Side-chain substitutions in a minibinder against a TNase-like domain

The target is a TNase-like domain-containing protein from Gammaproteobacteria, with the sequence: MTKHALLALCLFPVGLSSTVQASDPDSVVVDRVVSVYDGDTFRIDIEGWHNSVGKNIPVRVRGIDTPEIRGKCSEEKSHAKLAKEMTENRLYSAKVIRLHNIERGKYFRLIADVHMDGRSLADILLEHNLARAYNGKIKLDWCASPDGEKAIPNY

The starting design is a helical minibinder of 93 residues: QSEAEQARQAHIRQAQRIINGELTPEQQMHRLDALIAMDDIADEFDEAELAIIERALQAMLRSPDFSESIKLQLRDLIADIRRGRRRKRRAAQ

Predicted starting complex, target first:
């Protein structure tokens, strides 16, 4: 009988606000790193997903661009090797790899915030000047200026 | 030749090697990874080069060595390349 009075109180907008503000923990644990292509692109398995979409999935790290392995100049190629090695080392040594804010990109790849043991891969690469901020519009040229000068202006 | 042009030509050489059956499945997968890492593959190559790349991806699609997950990725990439080729052919008319 007392529960009917509580139901009347539950009709207030506060309850609706709670459901709207539910966090978006679309995060998923990576079960295996299959391979690393470069600093911002690698392949994974997620065991809880259907095999047609959960195996050997390409992942793109959101918000950054790393130098291309087949870059336009020797400087770009050198930085690309370092970025790839950093990504390999951090992914393969992590106890837990988690993808946040997953978005599907072209070619069935995932675009995600990638965290290793709570640390952002994007942040690590940016801090080491092995990536630059990128929102999908204009890529900065890794060959356009001396390393120290171009690497510094945008921290 | 510039390093950028050499890198572009290397992509085409590797695509031709897939067509000719000269690459292992593992080497073919590395080739696929290189292509999907590009932001816009149609902007990087001319129509004739895209035709060669498409032929290589079609050969991979027919191969029994690749899972359905990989074949889904190949189909989507091929579709994107075909759209790019059509745009370039129309622009040339």
């Amino acid at each position: 009988m007392t529960k009917h009075a509580l139901l009347a109180l539950c009709l207030f907008p506060v309850g609706l606000s709670s459901t709207v503000q539910a966090s978006d923990p679309d995060s998923v644990v990576v079960d295996r790193v299959v391979s690393v292509y470069d600093g911002d692109t690698f392949r994974i398995d997620i065991e809880g997903w259907h095999n047609s979409v959960g195996k050997n999935i390409p992942v793109r790290v959101r918000g950054i661009d790393t130098p291309e392995i087949r870059g336009k100049c020797s400087e770009e190629k050198s930085h690309a090797k370092l970025a790839k090695e950093m990504t390999e080392n951090r992914l393969y040594s992590a106890k837990v790899i988690r993808l946040h804010n997953i978005e599907r990109g072209k070619y069935f790849r995932l675009i995600a915030d990638v965290h290793m043991d709570g640390r952002s891969l994007a942040d690590i690469l940016l801090e080491h000047n092995l990536a630059r901020a990128y929102n999908g519009k204009i890529k900065l040229d890794w060959c356009a200026s001396p390393d120290g000068e171009k690497a510094i202006p945008n921290y | 030749q510039s390093e950028a042009e050499q890198a572009r030509q290397a992509h085409i050489r590797q695509a031709q090697r897939i067509i000719n059956g000269e690459l292992t499945p593992e080497q073919q997968m590395h080739r696929l990874d290189a292509l999907i890492a590009m932001d816009d593959i149609a902007d990087e190559f001319d129509e004739a080069e895209l035709a060669i790349i498409e032929r290589a991806l079609q050969a991979m699609l027919r191969s029994p060595d690749f899972s359905e997950s990989i074949k889904l990725q190949l189909r989507d990439l091929i579709a994107d390349i075909r759209r790019g080729r059509r745009r370039k052919r129309r622009a040339a008319q």

The site combines aromatic and positively charged side chains. Helix 1 of the binder lies along the target stretch from Arg70 to Ser74. Helix 2 crosses the target strands bearing Tyr37 and Arg43, and the loop after it reaches target Tyr134 and Lys139. Helix 4 runs from target Ser52, Lys55 and Asn56 to target Lys106, Tyr107 and Phe108. All structures and effects described here are computational predictions, and real binding may differ.

1. As long as alanine 34 to asparagine and leucine 77 to valine are included, the binder is expected to underperform the working design, here the starting sequence. In helix 2, Asn34 hydrogen bonds to target Tyr37 where alanine packed against it, while Val77 in helix 4 still meets target Tyr107. Binder His11 gains a hydrogen bond to target Arg70, but binder Glu3 and Asp39 lose theirs to target Cys73 and Tyr134. The new polar contacts apparently do not repay these losses, and neither substitution is kept.

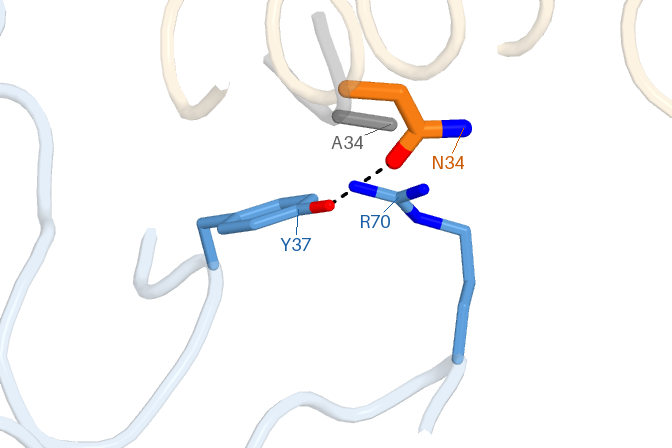
Alanine 34 to asparagine near target Tyr37 and Arg70, with the old side chain gray, the new one orange and target residues blue. Throughout, dashed lines are the polar contacts of just the one model drawn; the text counts only contacts that most of the models share.

2. Glutamate 3 to isoleucine with aspartate 80 to arginine, computed against the working design, is strongly negative for binding. Glu3 in helix 1 hydrogen bonds to the target backbone at Cys73 and Ser74, and Asp80 in helix 4 pairs with target Lys106 and hydrogen bonds to target Tyr107. Isoleucine cannot make such bonds, and arginine may repel the lysine. The mutant cannot be placed reliably on the target, however, so these explanations are conjecture. It is discarded.

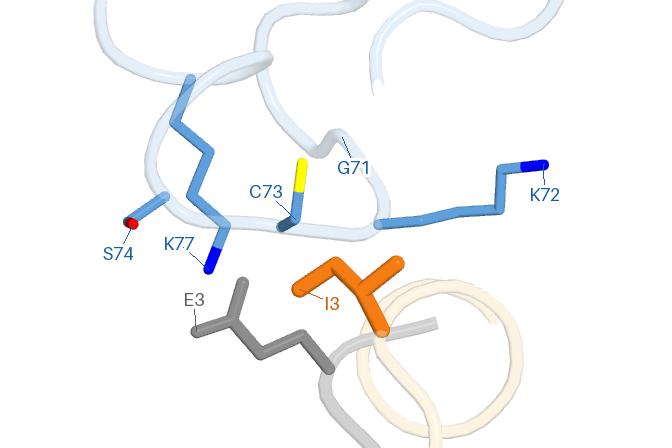
Glutamate 3 to isoleucine, laid onto the earlier design's pose, near target Lys72, Cys73 and Ser74.

3. The form carrying arginine 31 to glutamate and leucine 77 to methionine is predicted to grip the target more tightly. Arg31 in helix 2 holds a positive charge close to target Arg70, and glutamate turns that repulsion into a salt bridge. Binder His11 also gains a hydrogen bond to this arginine. Met77 rests on target Tyr107 as leucine did, so the charge reversal is the likelier cause, although it is not tested alone. This mutant becomes the working design.

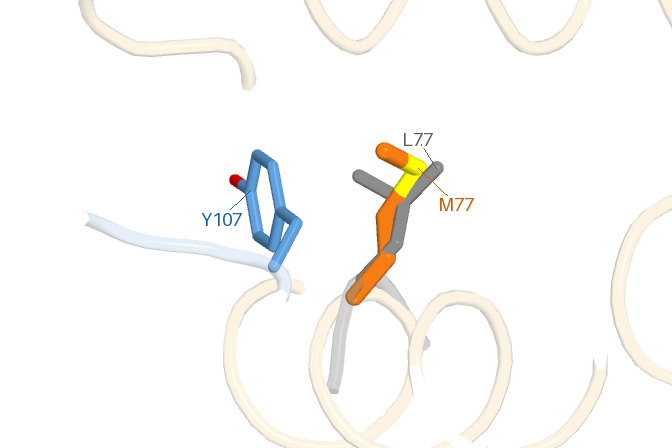
Leucine 77 to methionine beside target Tyr107.

4. Versus the working design, aspartate 33 to alanine with methionine 77 to valine is modelled to bind far worse. In helix 2, Ala33 still touches target Tyr37 but gives up the packing and salt bridge that aspartate makes with target Arg43. Val77 stays on target Tyr107, and binder Gln73 shifts toward that tyrosine from target Asn56 and Pro58. The missing charge pair plausibly accounts for much of the decline, and the mutant is set aside.

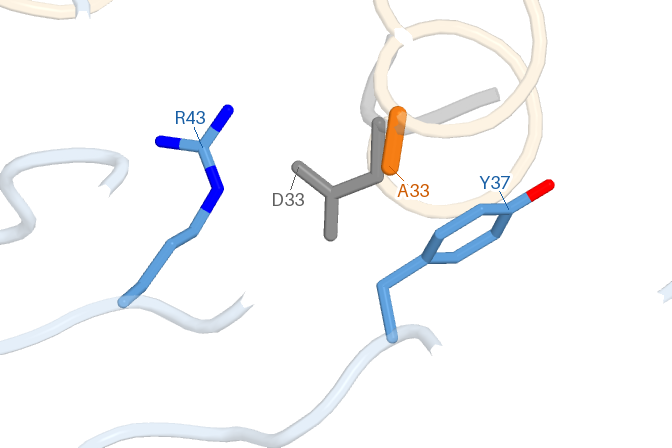
Aspartate 33 to alanine beside target Tyr37 and Arg43.

5. Aspartate 33 to glutamate with aspartate 39 to leucine is flagged by the prediction as probably much looser than the working design. Glu33 preserves the bridge to target Arg43, but binder Met29, Ala34 and Ile70 lose their packing, perhaps because the longer side chain shifts the fit. In the loop, Leu39 leans on target Tyr134 without aspartate's hydrogen bond to it or salt bridge to target Lys139. Either substitution could be responsible, and neither is retained.

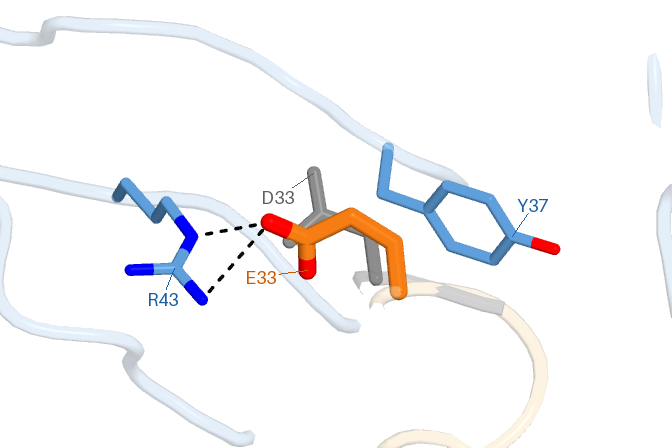
Aspartate 33 to glutamate beside target Tyr37 and Arg43.

6. With histidine 30 to tyrosine and serine 67 to glycine, the binder is now predicted to bind the target more readily. Both histidine and tyrosine at this helix 2 position lie against target Tyr37, and the larger ring may cover it better. Loop residue 67 has no lasting contact with the target in either form, so any effect of glycine is presumably conformational. The contacts do not settle the cause. Both substitutions enter the working design.

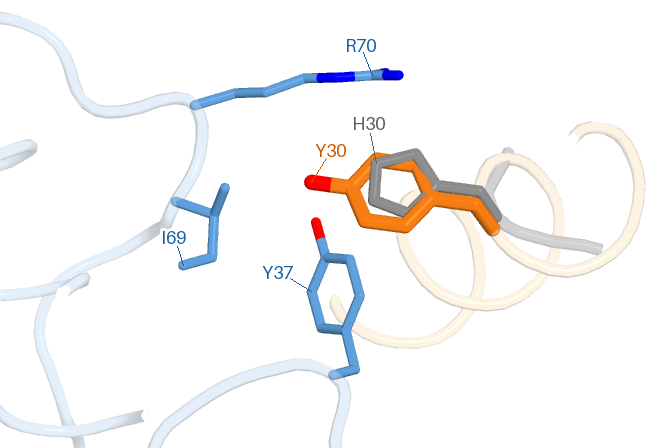
Histidine 30 to tyrosine near target Tyr37, Ile69 and Arg70.

7. As long as it carries glutamate 3 to glutamine and methionine 77 to phenylalanine, the binder is expected to fall short of the working design. Gln3 remains against target Lys72 and Cys73 but loses the backbone hydrogen bonds, which a charged carboxylate may accept better than an amide. Phe77 keeps the contact with target Tyr107, while binder Ser69 slips off target Ser52. The pair is dropped.

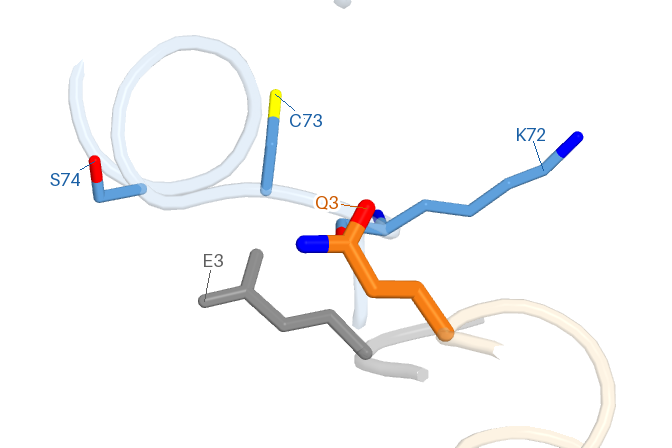
Glutamate 3 to glutamine near target Lys72, Cys73 and Ser74.

8. For isoleucine 36 to glutamate with aspartate 39 to tyrosine, the computed effect on binding is strongly negative relative to the working design. Glu36 in helix 2 keeps the backbone hydrogen bond to target Arg109 and adds a salt bridge to target Arg43, but forfeits isoleucine's packing on target Tyr107. Tyr39 only grazes the target, losing aspartate's links to target Lys106, Tyr134 and Lys139. An extra charge pair seems poor compensation, and the working design stands.

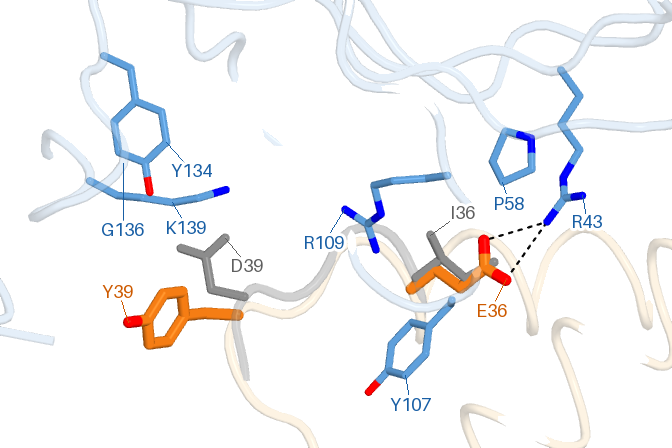
Isoleucine 36 to glutamate and aspartate 39 to tyrosine among target Arg43, Tyr107, Arg109, Tyr134 and Lys139.

9. The form with alanine 4 to aspartate and aspartate 80 to isoleucine is predicted to grip the target about as tightly as the working design. Asp4 in helix 1 contacts target Lys72 as alanine does. Ile80 loses the hydrogen bond to target Tyr107 but packs against both it and target Lys106, while binder Asp40 picks up a salt bridge to that lysine. These exchanges may cancel, and the mutant is not adopted.

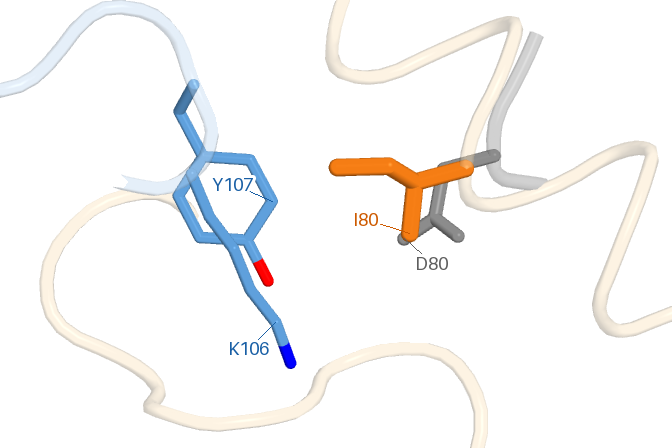
Aspartate 80 to isoleucine beside target Lys106 and Tyr107.

10. Versus the working design, aspartate 39 to leucine with aspartate 76 to tryptophan is modelled to bind about equally well. Leu39 gives up the loop's polar contacts and only brushes the target. In helix 4, Trp76 loses a hydrogen bond to the backbone of target Tyr107, but extends the packing on target Tyr107 and Phe108 to Lys106. Either the broad ring offsets the losses or those polar contacts matter less than they appear to. Neither substitution is carried forward.

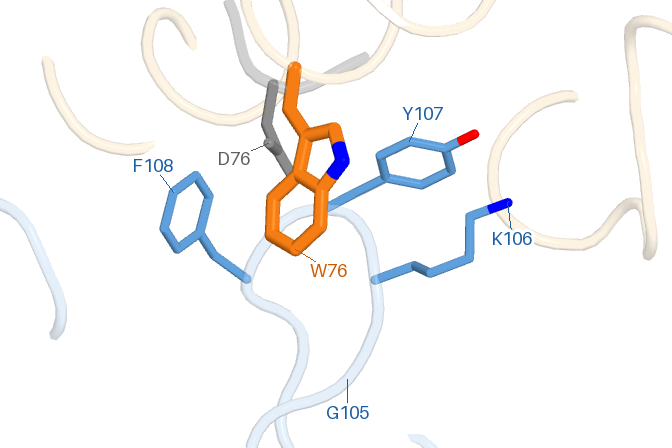
Aspartate 76 to tryptophan near target Lys106, Tyr107 and Phe108.

11. Serine 69 to phenylalanine with methionine 77 to phenylalanine is, by prediction, probably far looser than the working design. Ser69 in helix 4 sits against target Ser52 and hydrogen bonds to the backbone of target Lys55, whereas Phe69 reaches to target Ile57, Pro58 and Phe108. Binder Leu72 leaves target Ser52 and binder Gln73 loses its bond to target Asn56, suggesting that added bulk displaces the helix. Phe77, still on target Tyr107, may share the cost. The mutant is rejected.

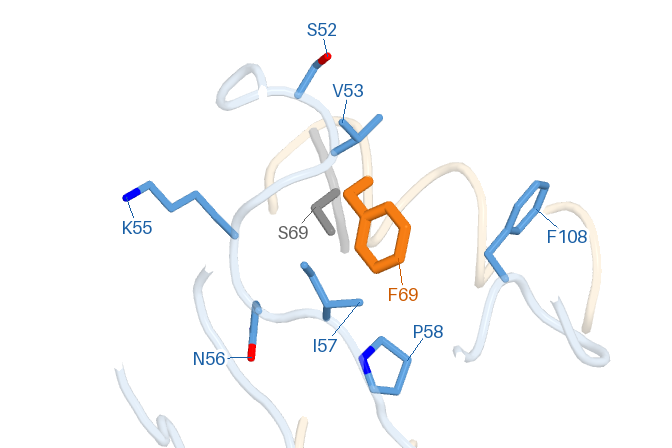
Serine 69 to phenylalanine among target Ser52, Lys55, Ile57, Pro58 and Phe108.

12. Given serine 69 to glutamate and methionine 77 to isoleucine, the binder is expected to bind the target much as before. Glu69 trades serine's contacts for packing along target Lys55, Ile77 stays on target Tyr107, and binder Gln73 gains contact with target Phe108. The serine hydrogen bond thus looks dispensable, and a flexible polar chain may fit more easily here than a ring. The working design is unchanged.

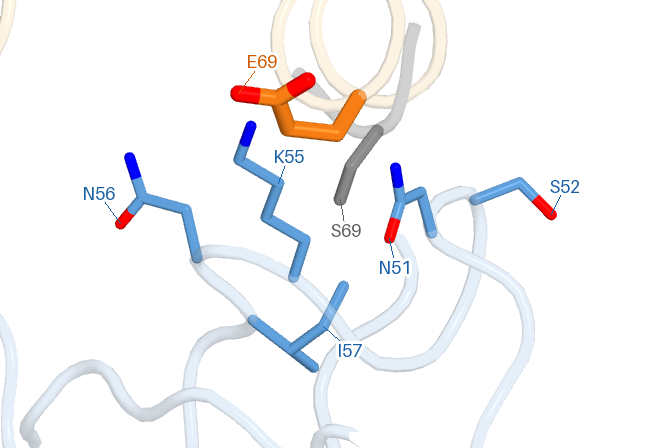
Serine 69 to glutamate near target Ser52, Lys55 and Asn56.

13. As long as aspartate 33 to glutamate and methionine 77 to valine are present, the binder is predicted to trail the working design by a wide margin. Glu33 again bridges to target Arg43, and Val77 still meets target Tyr107. Yet binder Ala34 and Ala37 leave target Tyr37, binder Ile36 loses its backbone bond to target Arg109, and helix 2 makes new contacts with target Arg70. Together with mutant 5, this suggests that length matters as well as charge at position 33. Both substitutions are discarded.

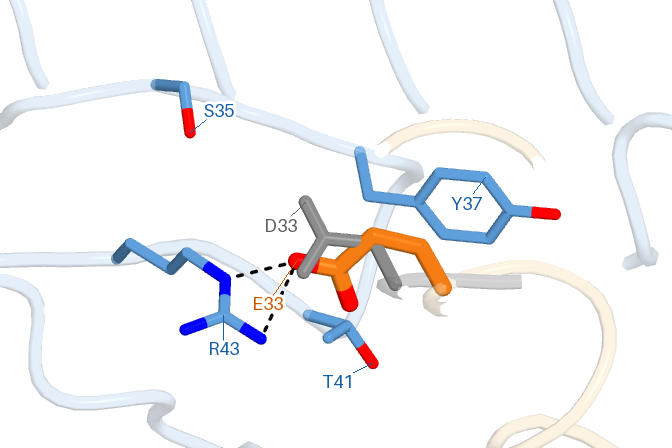
Aspartate 33 to glutamate among target Ser35, Tyr37, Thr41 and Arg43.

14. Glutamine 14 to alanine with leucine 32 to phenylalanine, computed against the working design, is positive for binding. Gln14 in helix 1 only skims target Arg70, and alanine makes no consistent contact. Residue 32 in helix 2 is at the fringe of target Arg43 in both forms. The contacts do not explain the gain, though a more stable helix or better internal packing is possible. This mutant becomes the working design.

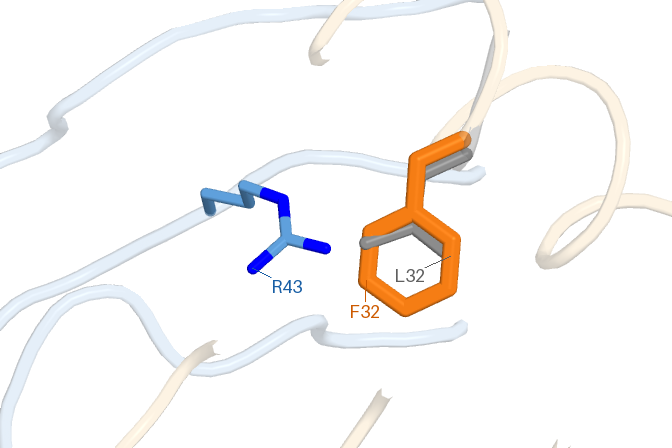
Leucine 32 to phenylalanine near target Arg43.

15. The form bearing alanine 7 to glutamine and alanine 34 to aspartate is predicted to grip the target less tightly. Where the alanines simply pack, Gln7 in helix 1 adds a hydrogen bond to the backbone of target Arg70, and Asp34 adds a salt bridge to that arginine and a hydrogen bond to target Tyr37. However, binder Ala10 loses its packing and His11 its hydrogen bond with the same arginine, and binder Glu3 loses its bond to target Ser74. The new contacts appear to compete with existing ones, and the pair is not kept.

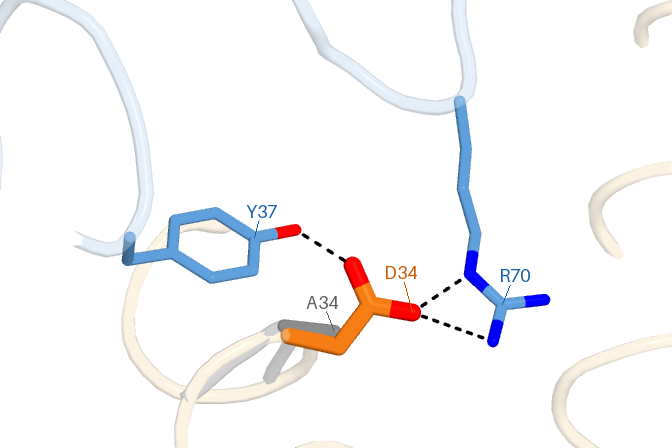
Alanine 34 to aspartate beside target Tyr37 and Arg70.

16. Versus the working design, histidine 11 to tryptophan with tyrosine 30 to methionine is modelled to bind worse. His11 both packs against and hydrogen bonds to target Arg70, which tryptophan scarcely reaches. Binder Glu3 also loses its bonds to the target backbone, as though helix 1 has moved. Met30 stays on target Tyr37, although the loss of an aromatic ring may contribute. The working design stands.

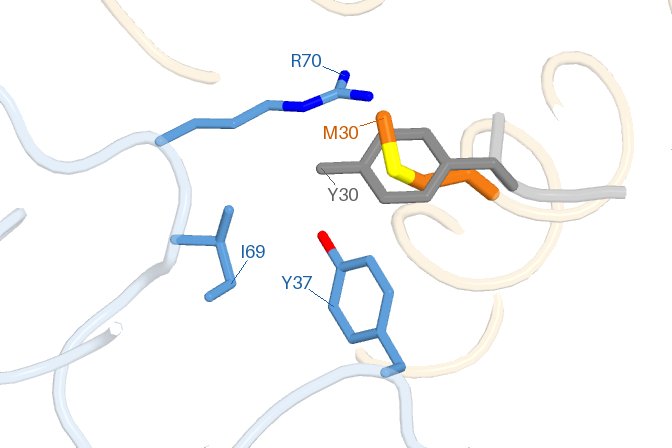
Tyrosine 30 to methionine near target Tyr37, Ile69 and Arg70.

17. Tyrosine 30 to histidine with methionine 77 to valine is flagged by the prediction as probably looser than the working design. The two positions keep their target partners, Tyr37 and Tyr107, but binder Ala10 loses contact with target Arg70 and binder Asp39 its hydrogen bond to target Tyr134. The result fits a preference for tyrosine at position 30, but equally a penalty for Val77, which also appears in mutants 1, 4 and 13. Neither is retained.

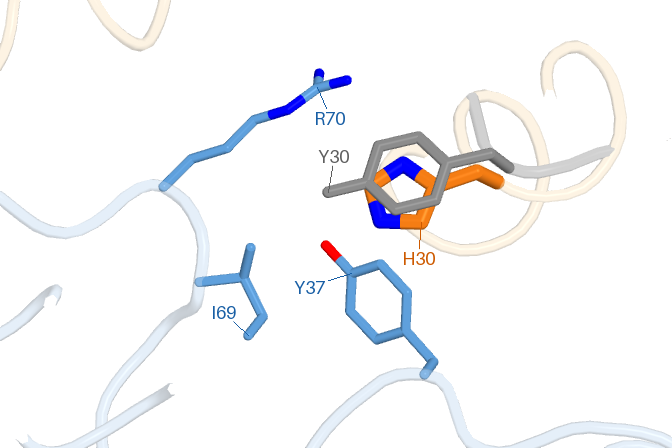
Tyrosine 30 to histidine near target Tyr37, Ile69 and Arg70.

18. With methionine 38 to glutamate and aspartate 39 to tryptophan, the binder is now expected to bind the target less readily. Loop residue Met38 has only a glancing contact with target Arg109, and glutamate brings a negative charge close to target Glu68. Trp39 abandons target Tyr134 and Lys139 to lie against target Arg60 and Arg109. Repulsion and lost polar contacts may both contribute, and the mutant is set aside.

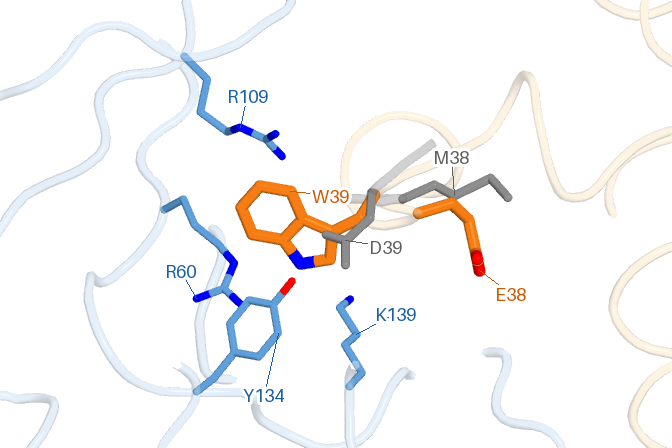
Aspartate 39 to tryptophan and methionine 38 to glutamate among target Arg60, Arg109, Tyr134 and Lys139.

The best design overall is mutant 14, which is predicted to bind far better than the start and has a confidently modelled interface. It combines glutamine 14 to alanine, histidine 30 to tyrosine, arginine 31 to glutamate, leucine 32 to phenylalanine, serine 67 to glycine and leucine 77 to methionine.

Its sequence is: QSEAEQARQAHIRAAQRIINGELTPEQQMYEFDALIAMDDIADEFDEAELAIIERALQAMLRSPDFGESIKLQLRDMIADIRRGRRRKRRAAQ

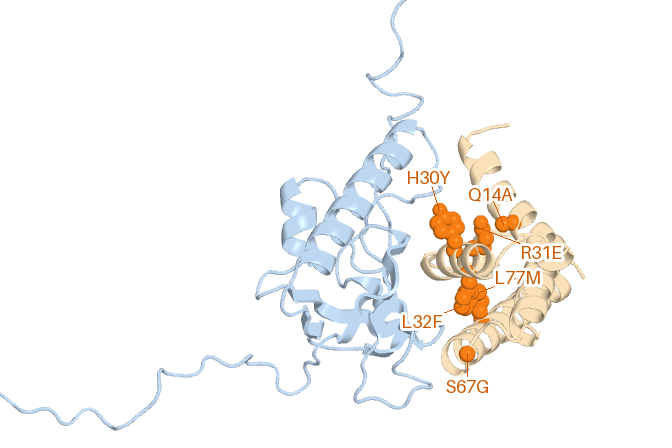
The final complex, with the target pale blue, the binder pale orange and side chains that differ from the start as orange spheres.

Because the substitutions come in pairs, what this target wants at any single position is an inference. On helix 2, the predictions favor well-placed acids: glutamate at 31 for target Arg70 and the shorter aspartate at 33 for target Arg43. Around these they favor Tyr30 and a small Ala34 against target Tyr37, and hydrophobic Ile36 against target Tyr107. On helix 1 they favor Glu3 at the target backbone, with Ala7 and His11 beside target Arg70. Binder Ala14, Phe32 and Gly67 accompany gains despite little or no direct contact.

Helix 4 appears more tolerant. Methionine or isoleucine suits position 77 against target Tyr107, serine or glutamate suits 69, and hydrophobic residues can stand in at 76 or 80 without evident gain. In the loop, Asp39 suits target Tyr134 and Lys139, although leucine is tolerated alongside binder Trp76. The predictions disfavor like charges near target Arg70 or Glu68 and, on the binder, a shorter or longer residue at 33, bulky rings at 11 or 69, valine or phenylalanine at 77, and new polar contacts at 34 or 36 that come at the expense of the existing fit.